A nanobody against the archease of a Nitrospirota bacterium

A surface that mixes exposed aromatic rings, acidic side chains and open backbone poses a problem of matching. Rings favor cover from water, while any polar group that gets covered needs a new partner. The archease of Nitrospirota offers such a surface, spread over helix, strand and loop, and here a 120-residue nanobody is varied against it by script. All structures are modelled, and every verdict on binding is a prediction drawn from them, not a measurement.

The target sequence, possibly a single domain of the protein, is MEILDVSGDIGLRVTATTKEELFVKAACALFSLITDFETIEPLESREIALSADSSEDLMVAWLNELIYNFDVFGFLCKDVTINKLSQRHIKATVKGETFDEEKHKRGFLIKAATYHNLKLVCEPSFSSLEIILDI

The starting nanobody is QVQLQESGGGLVQPGGSLRLSCAASGLISSIYAMSWYRQAPGKERELVATTRSGAETPQYADSVKGRFTISRDNAKNTVSLQMNSLKPEDTAVYYCNLYNIGRSGFEEYWGQGTQVTVSS

Numbering runs sequentially along each chain, with no antibody scheme. Swapped residues always belong to the binder, and each trial is made on, and compared with, the best design so far, called the incumbent.

Consider first T50I, in CDR2, where the threonine hydrogen-bonds to the target's helical Y68. Relative to the incumbent, predicted affinity is sharply lowered. The variant has no reliable pose. Isoleucine keeps the branched shape but replaces the hydroxyl with hydrocarbon, so the tyrosine probably needs a small polar partner here.

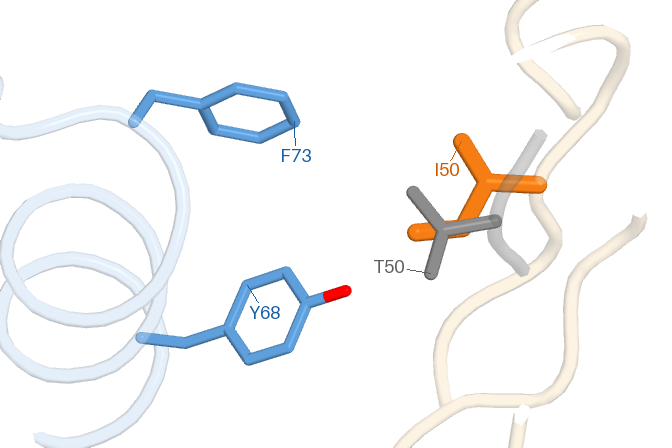
T50I is shown beside target Y68 and F73, with the old side chain gray, the new one orange and target residues blue. Dashes in these pictures mark polar contacts in a single prediction; the description keeps to bonds found in a majority of the models.

The second trial is S35G/Y99F/S104G. In CDR1, S35 hydrogen-bonds to target Y68; in CDR3, Y99 rests against that ring and hydrogen-bonds to target D71, while S104 grazes target D134. Once these swaps are introduced, the nanobody becomes a weaker binder in the model. F99 keeps the ring contact, but both hydrogen bonds vanish and neither glycine holds a contact. Stripping hydroxyls is the likely cost, though no single swap can be blamed.

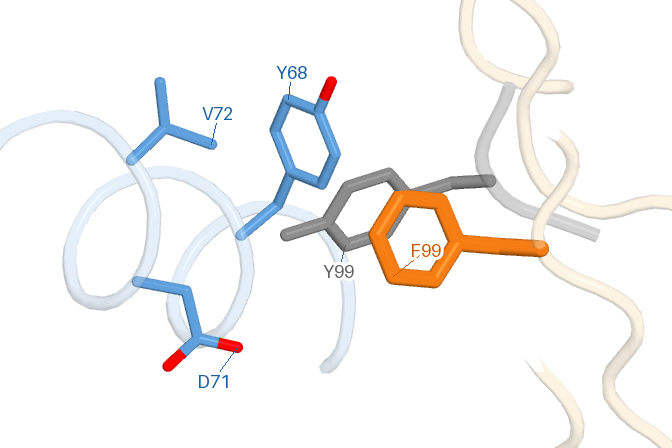
Y99F is shown with target Y68, D71 and V72.

Next comes R52F/Q59A/G105Y. R52 forms a salt bridge with target E65 and lies against Y68, Q59 leans on target F73, and G105 brushes target A112 and D134. As a result of these swaps, much predicted affinity is lost. No dependable pose emerges. Phenylalanine cannot pair with a carboxylate, which makes the salt bridge one suspect among several.

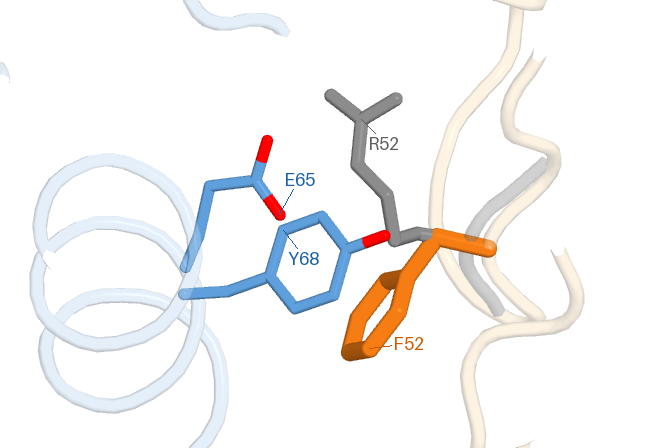
R52F, laid onto the earlier design's pose, is shown with target E65 and Y68.

Y99W changes only the tyrosine that touches target Y68 and D71. Applied to this binder, it is predicted to be highly detrimental. The model finds no convincing placement, perhaps because the larger indole fits poorly and cannot reach the aspartate as the hydroxyl does.

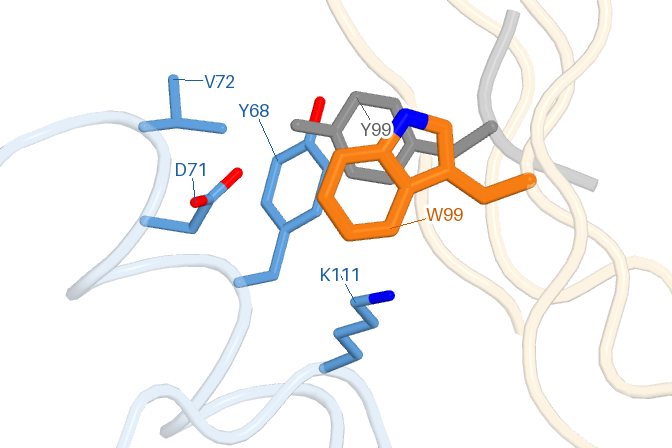
Y99W is shown among target Y68, D71, V72 and K111.

E56I alters a CDR2 residue that lies against the target's strand residue A49 and pairs with its backbone. Per the model, the swap probably lowers affinity. Isoleucine keeps both interactions and adds packing on target L50, yet the binder's Y99 loses its bond to D71. That distant loss may outweigh the local gain. The starting design remains the incumbent.

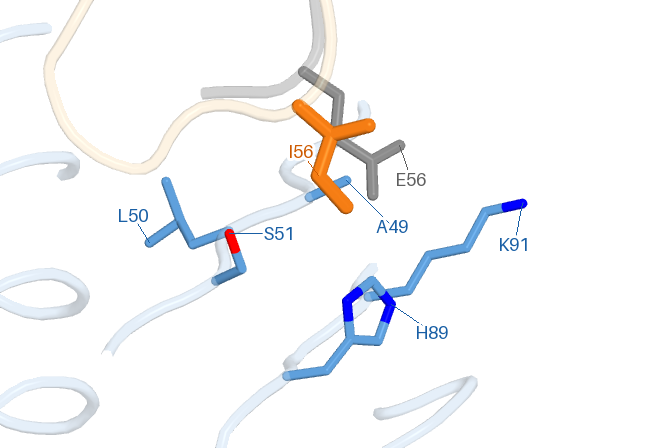
E56I is shown near target A49, L50, S51 and K91.

Now consider G54N/G105K/F106Q. G54 pairs with the backbone of target S51, G105 skims target A112 and D134, and F106 packs against target N64 and A112. Relative to the incumbent, predicted affinity is raised, and all three swaps are carried forward. N54 keeps the backbone pairing, adds a hydrogen bond to the S51 backbone and contacts target L50 and A61. Q106 lies on target K111 and A112 and bonds through its backbone to D134, while K105 only grazes T114 and D134. Firmer anchoring at both strands may explain the gain.

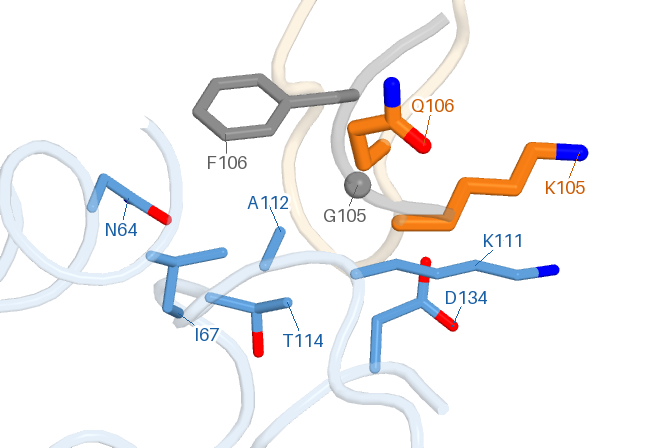
F106Q and G105K are shown with target N64, K111, A112, T114 and D134.

The seventh trial, A55G/K105G/Q106F, changes A55, which just reaches target A49 and L50, along with the lightly engaged K105 and the D134-bonded Q106. Once it is introduced, the nanobody is modelled as a much weaker binder. G55 has no lasting contact, F106 sits against target N64, I67 and Y68 without the D134 bond, and the binder's N54 loses its added hydrogen bond. The flexible glycines may loosen both loops.

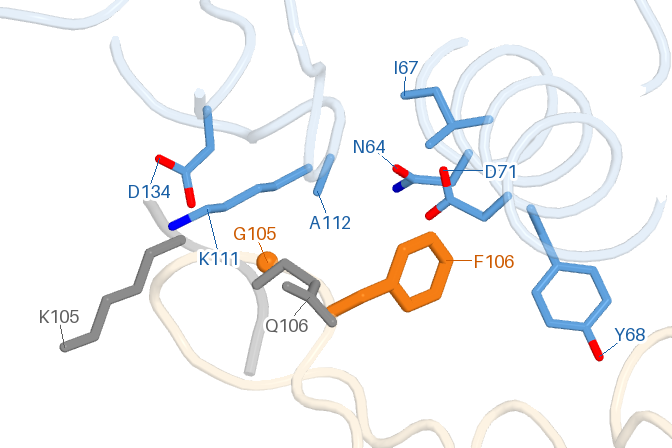
Q106F and K105G are shown with target N64, I67, Y68, A112 and D134.

R52G/S104R/K105R replaces the arginine paired with target E65, the serine now resting on target H116, and the lysine near D134. As a result, computed affinity falls steeply. The complex has no trustworthy pose. Losing R52 is again a plausible cause, though the new arginines may also fit badly.

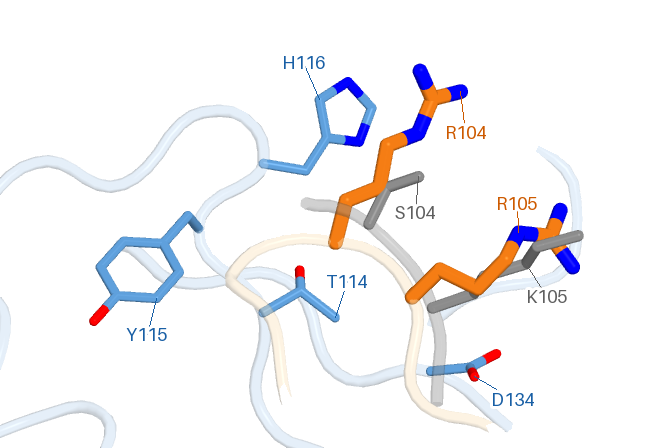
S104R and K105R, laid onto the earlier design's pose, are shown with target T114, Y115, H116 and D134.

R52V/N54F/Q59M alters the CDR2 contacts with target E65, S51 and F73, respectively. Applied together, these swaps are predicted to be very damaging. V52 still touches Y68, F54 packs on target A52 and A61, and M59 stays on F73, but the salt bridge and the asparagine's added bond disappear and the pose shifts. Hydrophobic contact apparently cannot replace these polar pairings.

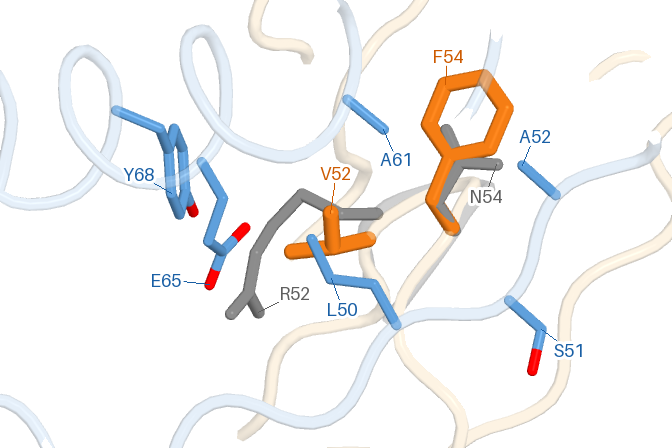
N54F and R52V are shown with target S51, A52, A61, E65 and Y68.

N54S/A55L/K105Y shortens the asparagine bonded to target S51 and enlarges the residues that skim target L50 and D134. Per the model, it probably lowers affinity a great deal. Without a credible pose, the contacts cannot say why.

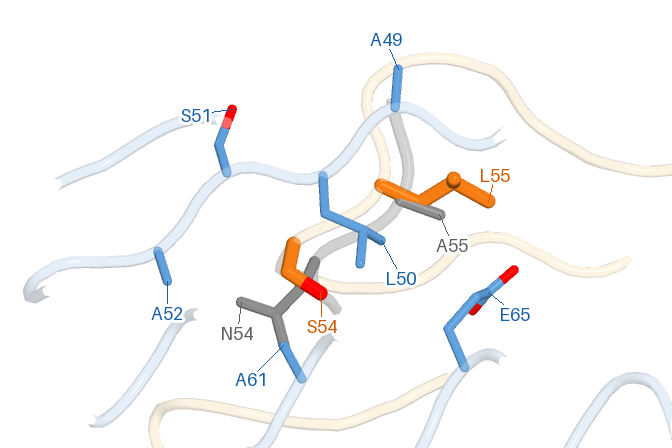
N54S and A55L are shown with target A49, L50, S51 and A61.

Consider Q106F alone, where glutamine lies on target K111 and A112 and bonds to D134. Relative to the incumbent, predicted affinity is raised, and the swap is kept. Phenylalanine preserves all these contacts, perhaps with better nonpolar packing. The seventh trial's loss therefore probably involves its glycines. This design also differs from the start only by G54N/G105K, which establishes the predicted benefit of that pair.

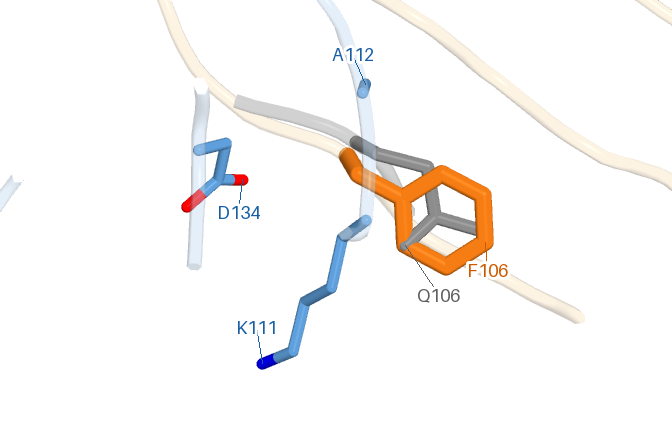
Q106F is shown with target K111, A112 and D134.

In N54G/N100E/K105G, N54 bonds to target S51, N100 has no stable partner, and K105 grazes target T114 and D134. Once these swaps are introduced, the nanobody is expected to be a far weaker binder. G54 keeps only the backbone pairing, E100 contacts nothing steadily, and the binder's R103 loses its backbone bonds to target Y115 and H116. The asparagine and lysine may help hold their loops in place.

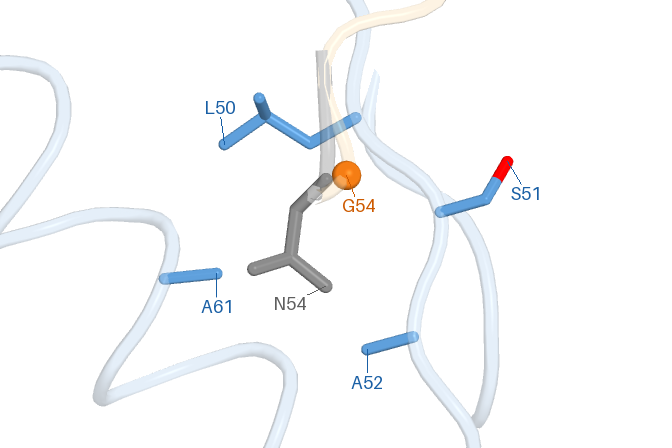
N54G is shown with target L50, S51, A52 and A61.

Y99R/N100E/F106Q changes the tyrosine on target Y68 and D71, its unengaged neighbor, and the phenylalanine on target K111 and A112. As a result, predicted affinity is gained, and this variant becomes the incumbent. R99 still packs on Y68 and now forms a salt bridge with D71. E100 stays unengaged, and Q106 keeps K111 and the D134 bond. The new ion pair is the likeliest reason, although Y99R is not tested alone.

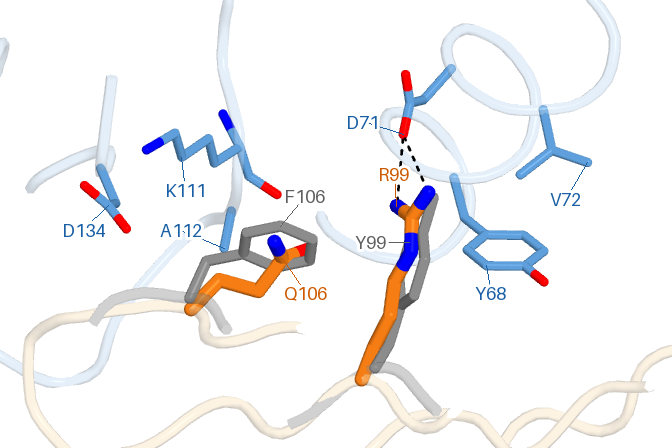
F106Q and Y99R are shown with target Y68, D71, K111 and D134.

N54G/K105G/Q106F restores the starting residues at positions facing target S51, T114 and K111. Applied to this binder, it is predicted to be strongly unfavorable. F106 keeps the D134 bond, but G54 gives up the added S51 bond and the A61 contact, and the binder's R103 again releases target Y115 and H116. R99 and E100 apparently cannot make up for these reversions.

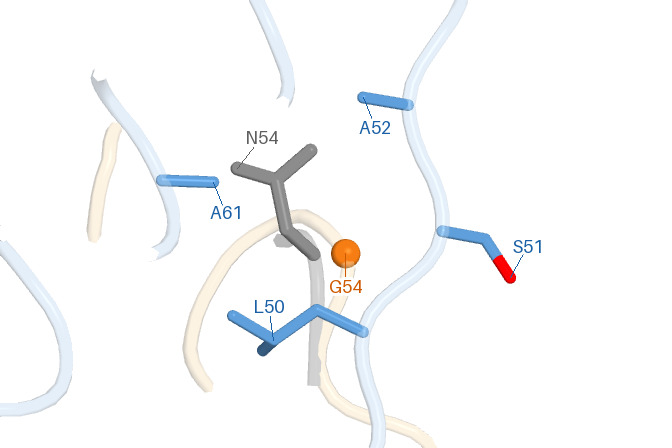
N54G is shown facing target L50, S51, A52 and A61.

A55N/S104H/Q106N alters the alanine skimming target A49, L50 and E65, the serine on target H116, and the glutamine on target K111. Per the model, it probably lowers affinity severely. N55 gains a hydrogen bond to E65, H104 gains one to H116, and N106 keeps the D134 bond, but the binder's E56 separates from target A49. The new bonds may come at the price of strand pairing.

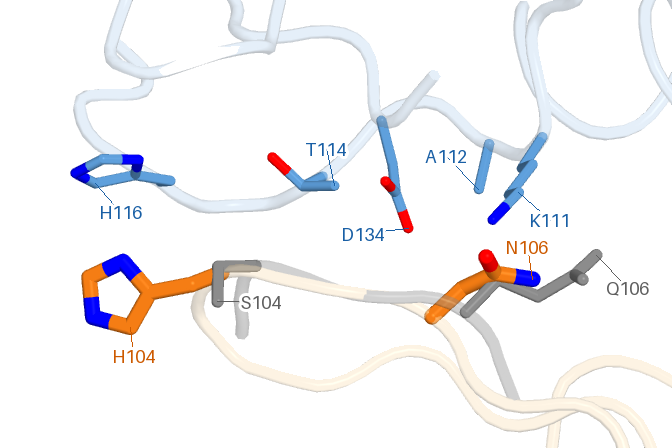
Q106N and S104H are shown with target K111, A112, H116 and D134.

The best design is that of the thirteenth trial, G54N/Y99R/N100E/G105K/F106Q relative to the start, with a confidently modelled interface and far stronger predicted binding.

Its sequence is QVQLQESGGGLVQPGGSLRLSCAASGLISSIYAMSWYRQAPGKERELVATTRSNAETPQYADSVKGRFTISRDNAKNTVSLQMNSLKPEDTAVYYCNLREIGRSKQEEYWGQGTQVTVSS

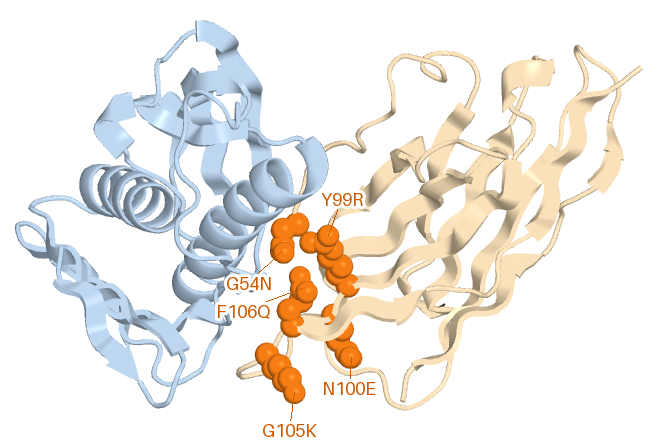
The final complex is shown with the target pale blue, the binder pale orange and the side chains that differ from the start as orange spheres.

The predictions favor a binder that surrounds target Y68 with both packing and small hydroxyl groups, the latter from S35 and T50. They favor arginines at binder positions 52 and 99, which lie against that ring while pairing with target E65 and D71. Around this center, the binder's L47 and Q59 cover target F73, and backbone bonds join N54 to target S51, E56 to A49, R103 to Y115 and H116, and position 106 to D134.

Asparagine at binder position 54 and lysine at 105 are favored as a pair, even though the lysine hardly touches the target, while 106 accepts glutamine or phenylalanine. The predictions disfavor isoleucine at 50 or 56, tryptophan at 99, and every tested combination that replaces R52, A55, N54 or K105. Extra contacts appear to be worth little here when they cost an existing polar pairing.